# A minibinder on the helical face of a GINS family protein

The surface covered by this minibinder was a helical face of a DNA replication complex GINS family protein from an unclassified Vulcanisaeta. It offered an exposed tryptophan and several aliphatic side chains, bordered by amides and charged groups. Structures and outcomes alike were computed, and no binding was measured.

Target sequence, possibly one domain of the protein: MLEVLIKRGVASLLDEDKIGSEEILKRVWLENRAPSELRELPRDFYVRARLSMVGGDQRSVRIYAQQLRELAQLRLRKILTLLAVNPGIADSRDFLDKLTIEEEELVKSIAPIIREFLNAVVGLQ

Starting binder, 73 residues: MSKVETYQIGDGLTAEVERIDDLVRLRFTLREPGRPYPVLLSEIEVEPDEAPDVFRMARRVYEDIEAEEAAEQ

This is the structural model for those sequences.
Amino acid sequence: MLEVLIKRGVASLLDEDKIGSEEILKRVWLENRAPSELRELPRDFYVRARLSMVGGDQRSVRIYAQQLRELAQLRLRKILTLLAVNPGIADSRDFLDKLTIEEEELVKSIAPIIREFLNAVVGLQ
Amino acid sequence: MSKVETYQIGDGLTAEVERIDDLVRLRFTLREPGRPYPVLLSEIEVEPDEAPDVFRMARRVYEDIEAEEAAEQ
Repeated sequence: MLEVLIKRGVASLLDEDKIGSEEILKRVWLENRAPSELRELPRDFYVRARLSMVGGDQRSVRIYAQQLRELAQLRLRKILTLLAVNPGIADSRDFLDKLTIEEEELVKSIAPIIREFLNAVVGLQ
Repeated sequence: MSKVETYQIGDGLTAEVERIDDLVRLRFTLREPGRPYPVLLSEIEVEPDEAPDVFRMARRVYEDIEAEEAAEQ
């Protein structure tokens, strides 16, 4: 809903809530410098990033989206690796506090599936 | 051999520039003291006239990270 209003020019994201392309690139670099650690992101980071692209010119948005996709995929790989090693991390507040809303929803959806798979492999059900 | 040009844009930070069709691929790599291997920080494909702005952005990001690390000491 808010994205539609911004595209129509009825509303705009406050400058302080916008995420610049430099912030996206910085986040990518920090994730790559510490490949075994997941950095914390604000829970609304991806929502603010998507809204920050609204109204941008085509070339700027392409570069921004390219880096945003890279960031999300880097973090997804780390999240999936952690879940595969220990699906119980899905109940860890310390881990969940590092995730965006979308990432937390993904973790909640996947962790039971991984646990069911592992239980089936070792026959504990 | 492909035409890959390498630039130093910060202490330990290099950019490799390669033309891929009508785009330019920029690969930013960081070599840190005490680590055995350099780390690929990012890879960005842009139109050739966009590359200078991306270099400036990458340099600002590097300086911001270094400034934050210095402040923690």

The starting binder met this face with a helix and a β-sheet. Its Leu13, Phe28, Leu41, Ala58, Val61, Tyr62 and Ile65 surrounded target Trp29, while its fourth strand hydrogen-bonded through the backbone to target Asn32, Arg62, Gln66 and Gln67. Acidic binder residues paired with target Lys26, Arg33, Arg59 and Arg62. Each step below edited the binder and was compared with the best design so far.

## Step 1: L41Y/E47D

L41Y/E47D came out behind the starting design in the prediction. On the fourth strand, binder Tyr41 kept the leucine's contacts with target Trp29, Asn32 and Arg33 and added a hydrogen bond to Arg33. In the loop after that strand, Asp47 paired with target Arg62 as well as Arg59. However, binder Leu30 lost target Arg33, and the backbone of binder Glu43 lost target Gln67. The bulkier ring may have disturbed the sheet's fit, outweighing the new polar contacts.

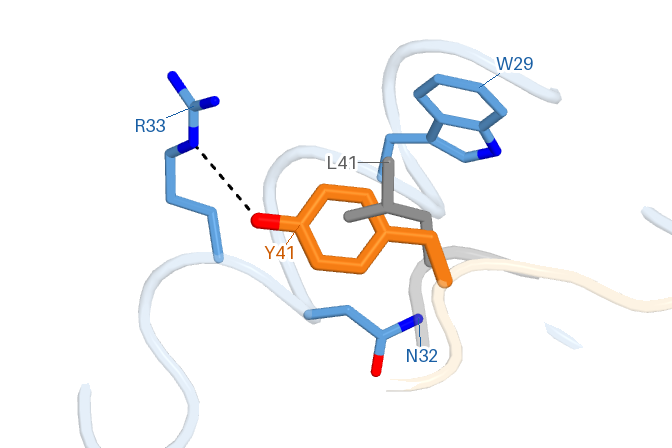
L41Y beside target Trp29, Asn32 and Arg33, with the old side chain in gray, the new one in orange and target residues in blue. These views use one predicted model apiece and draw its polar contacts as dashes; the text follows the consensus of the predictions, so the two can differ.

## Step 2: E47Y/E50Q/E69N

E47Y/E50Q/E69N left the predicted ranking essentially unchanged. Binder Tyr47 lay against target Arg59 in place of a salt bridge. On the helix, Gln50 gave up the glutamate's pairing with target Arg59 and Arg62 and touched Ile63 instead, while Asn69 only grazed target Arg33. These salt bridges seemed dispensable, or else the new packing compensated. The starting design was retained.

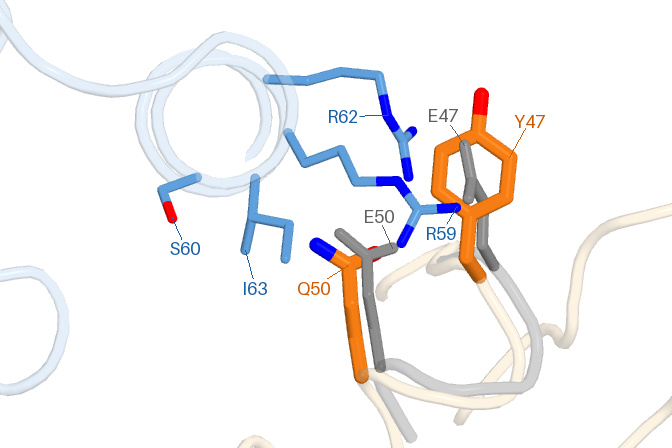
E50Q and E47Y with target Arg59, Ser60, Arg62 and Ile63.

## Step 3: R35K/E45D

The calculation had no clear preference between R35K/E45D and the starting design. Binder Lys35, in a loop, dropped the arginine's hydrogen bond to the backbone of target Arg33. On the fourth strand, Asp45 no longer made backbone hydrogen bonds to target Arg62 and Gln66. Both edits conserved charge, and the lost bonds apparently mattered little. Neither edit was kept.

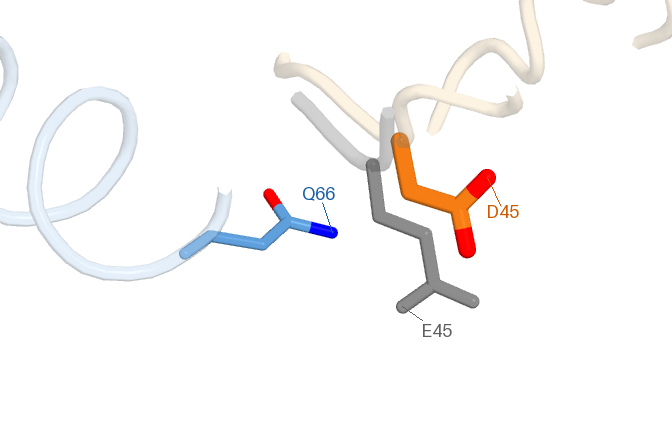
E45D next to target Gln66.

## Step 4: F28V/E32Y

F28V/E32Y produced a large predicted loss. Binder Val28, on the third strand, still reached target Trp29, but offered much less surface than phenylalanine. In the adjoining loop, Tyr32 replaced a salt bridge to target Arg33 with a hydrogen bond, and binder Leu30 and Arg35 also lost hold of that arginine. Thinner packing around the tryptophan and a poorer setting for the arginine were both plausible causes.

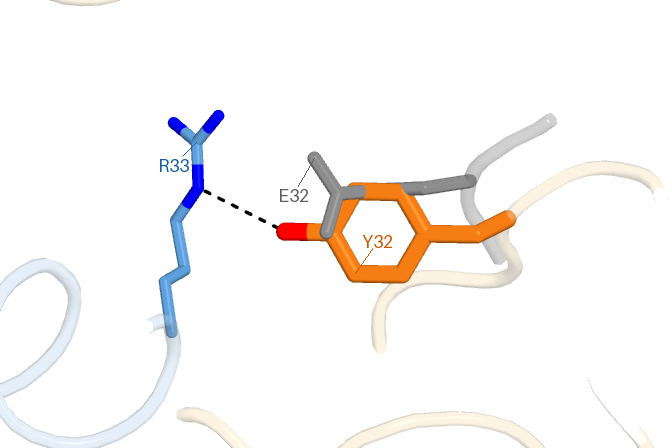
E32Y next to target Arg33.

## Step 5: L40Y/E45I/M57Q

L40Y/E45I/M57Q was favored by the calculation and became the best design so far. Binder Leu40 had only brushed target Asn32, whereas Tyr40 rested against it and hydrogen-bonded to Glu70. Ile45, whose branched side chain suits a strand, kept the backbone bond to target Gln66, though not to Arg62, and neighboring Ile44 gained contact with target Ile63 and Gln66.

On the helix, Gln57 preserved the methionine's packing against target Glu22 and Leu25 and added hydrogen bonds to Ser21 and Gln67. An amide of similar length suited this partly polar site, although no single edit could be credited.

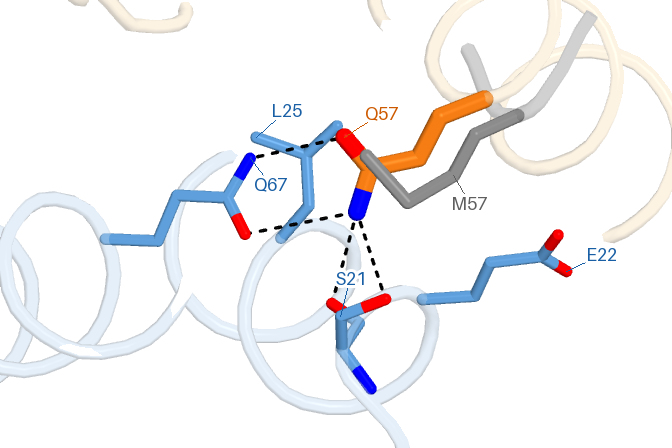
M57Q among target Ser21, Glu22, Leu25 and Gln67.

## Step 6: L30G/E50Q/E68L

L30G/E50Q/E68L was expected to reduce affinity relative to the step 5 design. With no side chain, binder Gly30 lost the leucine's contact with target Arg33. Gln50 still lay against target Arg59 and Ile63 but made no salt bridges, and Leu68, late in the helix, abandoned target Lys26. Because E50Q had been tolerated in step 2, suspicion fell more on the other edits, including a glycine likely to weaken the third strand.

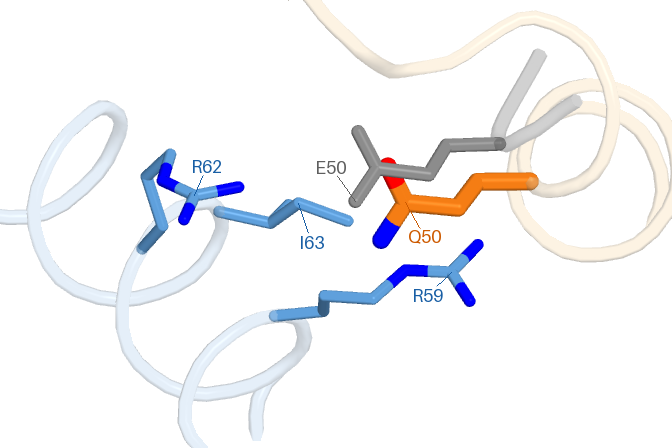
E50Q with target Arg59, Arg62 and Ile63.

## Step 7: V39I/Y40P/I65L

With V39I/Y40P/I65L, the prediction stayed about level. On the fourth strand, binder Ile39 had only slight contact with target Arg33, and Pro40 gave up the tyrosine's packing against target Asn32 and its bond to Glu70. Leu65 covered target Lys26, Trp29 and Leu30 as isoleucine had. The tyrosine therefore seemed inessential, and an equally large aliphatic group could serve at position 65. The step 5 design stayed in place.

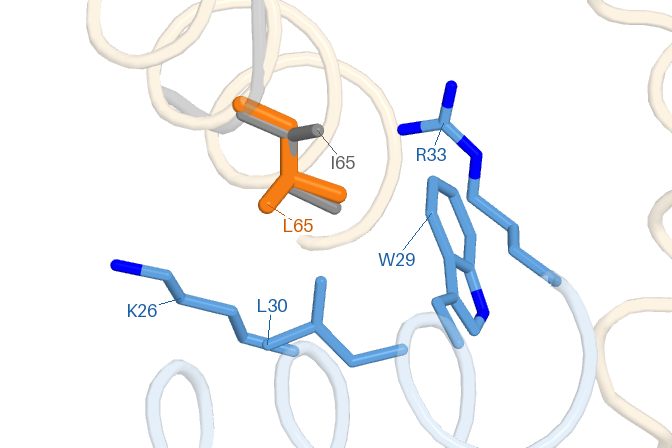
I65L beside target Lys26, Trp29, Leu30 and Arg33.

## Step 8: L30R/E32M/I65A

L30R/E32M/I65A was strongly disfavored by the calculation. Binder Arg30 put a positive charge close to target Arg33, just as Met32 removed the salt bridge to it. Ala65 was too short to maintain the isoleucine's contacts with target Lys26, Trp29 and Leu30. Charge repulsion and lost hydrophobic cover probably compounded each other.

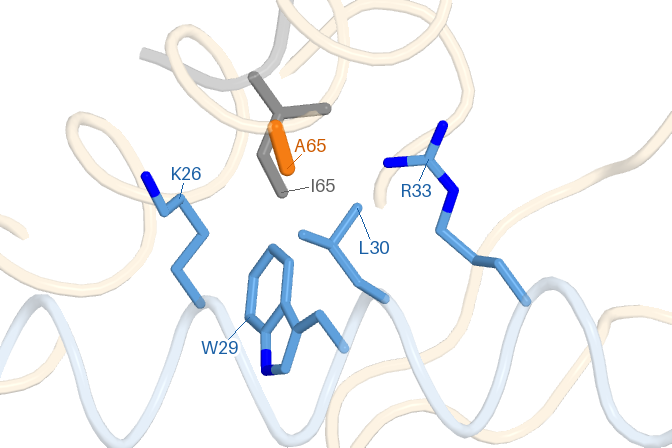
I65A beside target Lys26, Trp29, Leu30 and Arg33.

## Step 9: S42V/I65E

S42V/I65E fell far behind in the prediction. The binder could not be placed reliably on the target, so its new contacts were unknown. Binder Ser42 had hydrogen-bonded to target Trp29, which a valine side chain cannot do, and Glu65 introduced a charge where isoleucine had covered that ring and target Leu30. Either edit could have spoiled the tryptophan's surroundings.

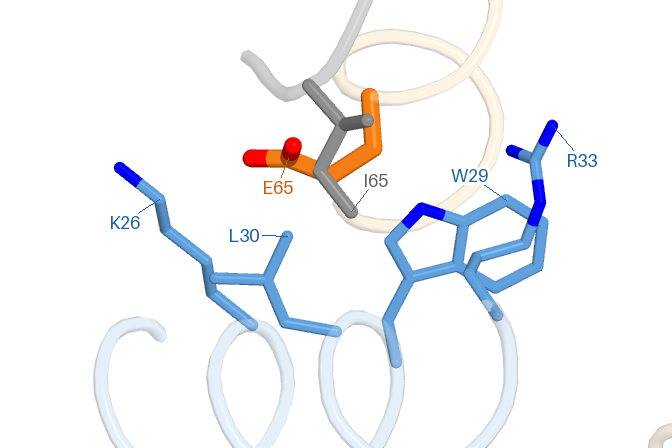
I65E with target Lys26, Trp29, Leu30 and Arg33.

## Step 10: E50Y/A58V/E69D

A large predicted loss followed E50Y/A58V/E69D, all on the binder's helix. Tyr50 stayed against target Arg59 and Ile63 but lacked the glutamate's salt bridges. Val58 touched target Trp29 as alanine had, and Asp69 still paired with target Arg33. Elsewhere, binder Leu30 and Val39 lost that arginine, and Ile44 lost target Ile63. Extra bulk at position 58 may have shifted the fit, but the contacts did not single out a cause.

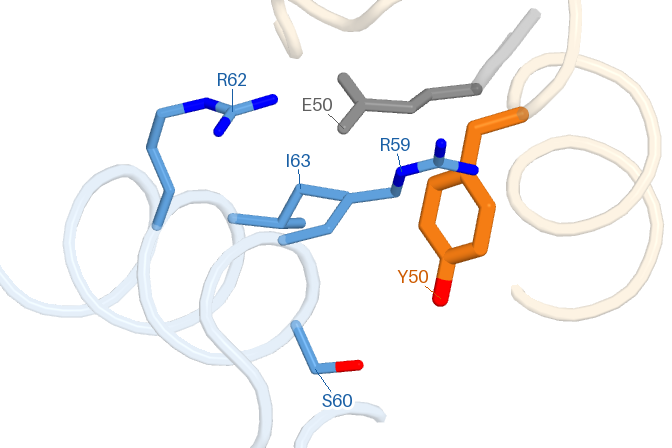
E50Y with target Arg59, Ser60, Arg62 and Ile63.

## Step 11: L30W/R35Y/V46Y

L30W/R35Y/V46Y was markedly inferior by the score. Binder Trp30 still met target Arg33, and Tyr35 made no lasting contact from an already marginal position. At the end of the fourth strand, Tyr46 lost the valine's packing against target Ile63. Binder Val39, Tyr40 and Ile44 also shed contacts, suggesting that the large rings hindered the strand's seating.

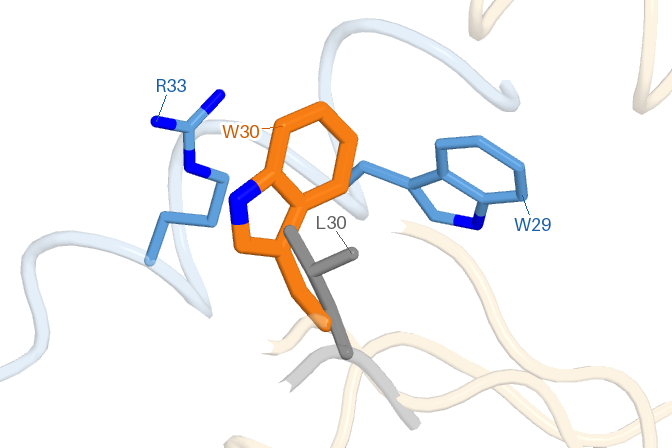
L30W beside target Trp29 and Arg33.

## Step 12: I45S/Q57N/E68D

I45S/Q57N/E68D brought neither a clear predicted gain nor a clear loss, and was not kept. Binder Ser45 lost the backbone bond to target Gln66. The shorter Asn57 retained a hydrogen bond to target Ser21 and contact with Glu22, but no longer reached Leu25 or Gln67. Asp68 preserved the salt bridge to target Lys26, which binder Asp64 now also touched. These positions appeared to tolerate shorter polar residues.

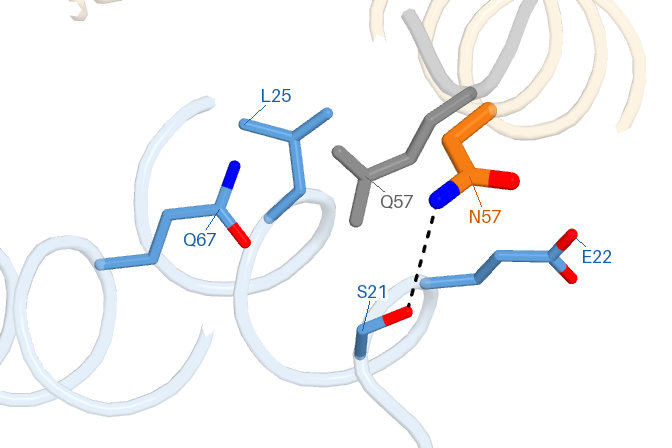
Q57N among target Ser21, Glu22, Leu25 and Gln67.

## Step 13: E43D/I45L/I65L

The calculation disfavored E43D/I45L/I65L. Binder Asp43 lost the backbone bond that Glu43 made to target Glu70 in the step 5 design. Leu45 kept its bond to target Gln66, but binder Tyr40 lost target Glu70, and Ile44 lost target Ile63 and Gln66. Leu65 held target Lys26 and Leu30 but this time missed Trp29. Since I65L had been tolerated in step 7, a loosened fourth strand was the likelier explanation, and aspartate is a poor strand former.

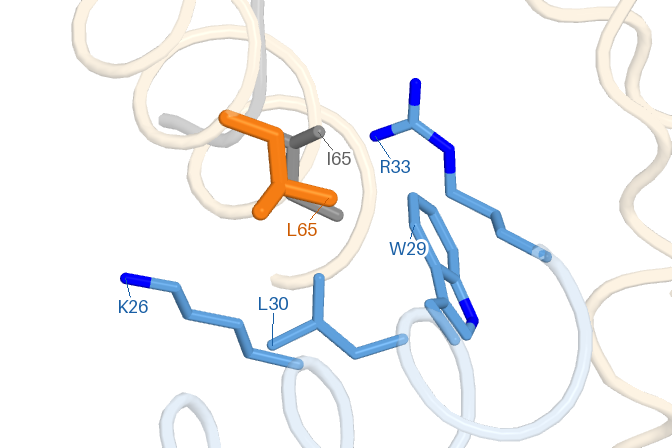
I65L with target Lys26, Trp29, Leu30 and Arg33.

## Step 14: F28L/L30V

F28L/L30V was expected to reduce affinity sharply. Both edits shrank side chains on the binder's third strand: Leu28 remained on target Trp29 without an aromatic ring, and Val30 fell short of target Arg33. As in step 4, replacing Phe28 accompanied a large setback even though the contact survived. Hydrophobic character alone seemed insufficient here without the right size and shape.

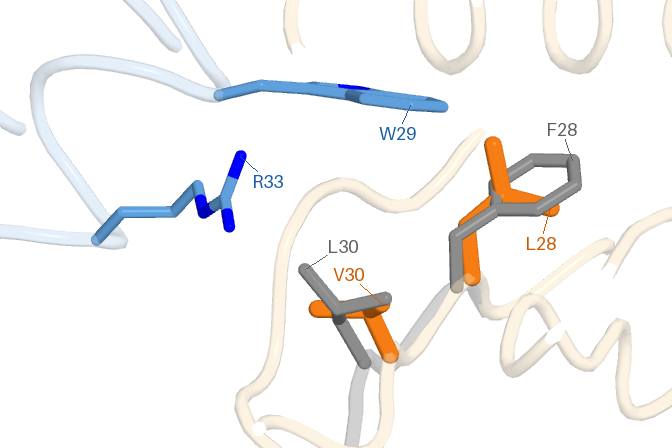
F28L and L30V beside target Trp29 and Arg33.

## Step 15: E32S/R35W/E68H

E32S/R35W/E68H registered a predicted loss. Binder Ser32 forfeited the salt bridge to target Arg33, and His68 the one to target Lys26. Trp35 found no stable partner, though the arginine it replaced had contributed little. The missing carboxylates, which had complemented the basic residues flanking target Trp29, were the simplest explanation.

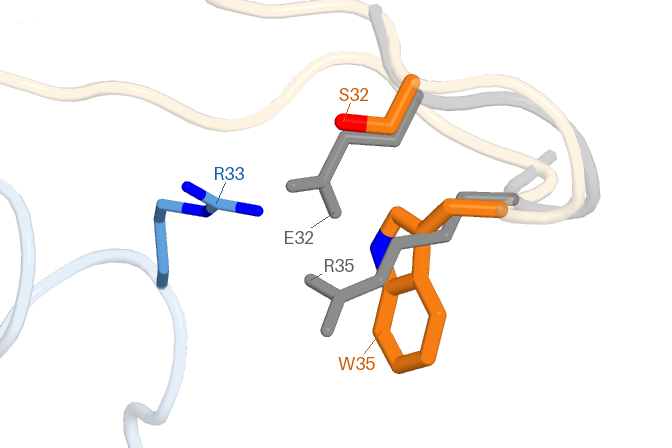
E32S and R35W with target Arg33.

## Step 16: L41H/E47L/E50A

The prediction put L41H/E47L/E50A far behind, and yielded no trustworthy arrangement of the complex. Binder His41 placed a polar ring where leucine had covered target Trp29 and Arg33, while Leu47 and Ala50 removed carboxylates facing target Arg59. Neutralizing both positions had been tolerated in step 2, which pointed tentatively to His41 or to the reduced side chain at position 50.

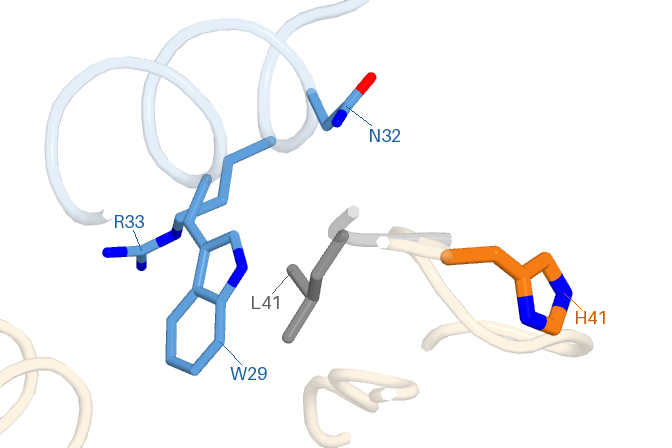
L41H with target Trp29, Asn32 and Arg33.

## Step 17: E43Q/E50K

E43Q/E50K proved inferior by the score. The backbone of binder Gln43 bonded to target Gln67 instead of Glu70. Lys50 maintained packing against target Arg59 and Ile63, but replaced the carboxylate that had paired with Arg59 and Arg62 with a positive charge. The reversal was probably unwelcome beside these arginines, although binder Val39, Ile44 and Gln57 also lost contacts.

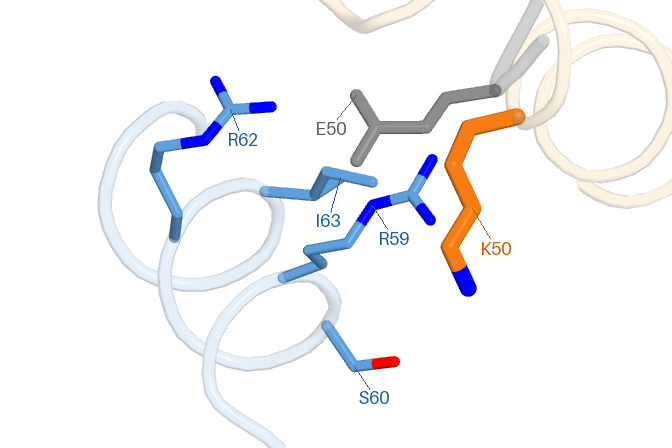
E50K with target Arg59, Ser60, Arg62 and Ile63.

## Step 18: E47W/E63D

E47W/E63D gave a predicted gain and replaced the step 5 design as the best so far. Binder Trp47 surrendered the salt bridge to target Arg59 and only skimmed Arg62. On the binder's helix, neither Glu63 nor Asp63 engaged the target consistently. The contacts did not explain the improvement, and neither edit was tested alone.

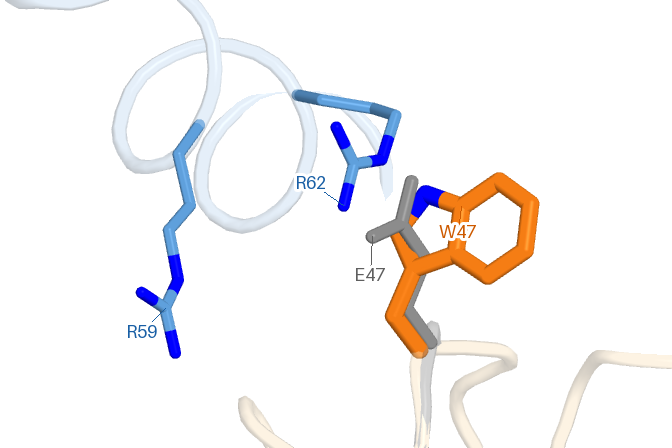
E47W with target Arg59 and Arg62.

## The resulting design

The best design overall carried L40Y/E45I/E47W/M57Q/E63D, the edits of steps 5 and 18. It came out ahead of the starting binder in the prediction, and its interface was modelled with confidence.

Final binder: MSKVETYQIGDGLTAEVERIDDLVRLRFTLREPGRPYPVYLSEIIVWPDEAPDVFRQARRVYDDIEAEEAAEQ

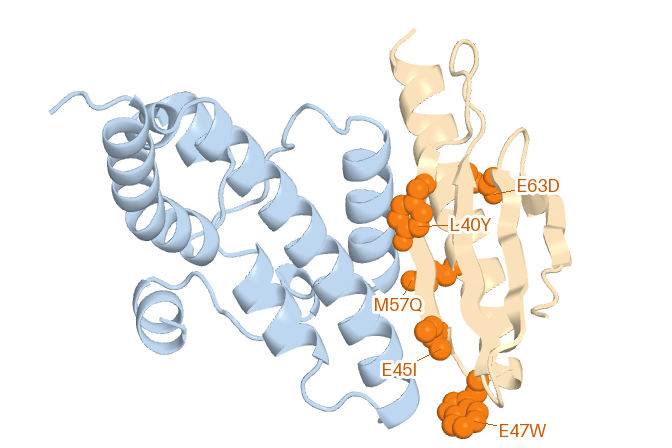
The whole final complex, with the target in pale blue, the binder in pale orange and side chains that differ from the start as orange spheres.

## What this target wants from a binder

The predictions favored a close-fitting enclosure for target Trp29, although edits always came in groups and individual preferences remained inferences. On the binder, this meant an aromatic Phe28, an aliphatic Leu41, a small Ala58, a hydrogen-bonding Ser42 and isoleucine, or possibly leucine, at position 65. Binder Leu13 and Val61 also lined this site but were never varied.

Around that center, the calculations favored binder Leu30 and Glu32 against target Arg33, and an acid at binder position 68 for target Lys26. They also favored a well-seated fourth strand, with binder Ile44 and Val46 against target Ile63. An amide at binder position 57 suited target Ser21. Near target Arg59 and Arg62, the best design retained Asp49 and Glu50, while position 47 did not need an acid.

The changes to avoid, by these predictions, were shrinking binder Phe28, Leu30 or Ile65, introducing charged or polar groups in place of the hydrophobic cover on target Trp29, crowding binder positions 30, 41, 46 or 58, and placing positive charges beside the target's arginines.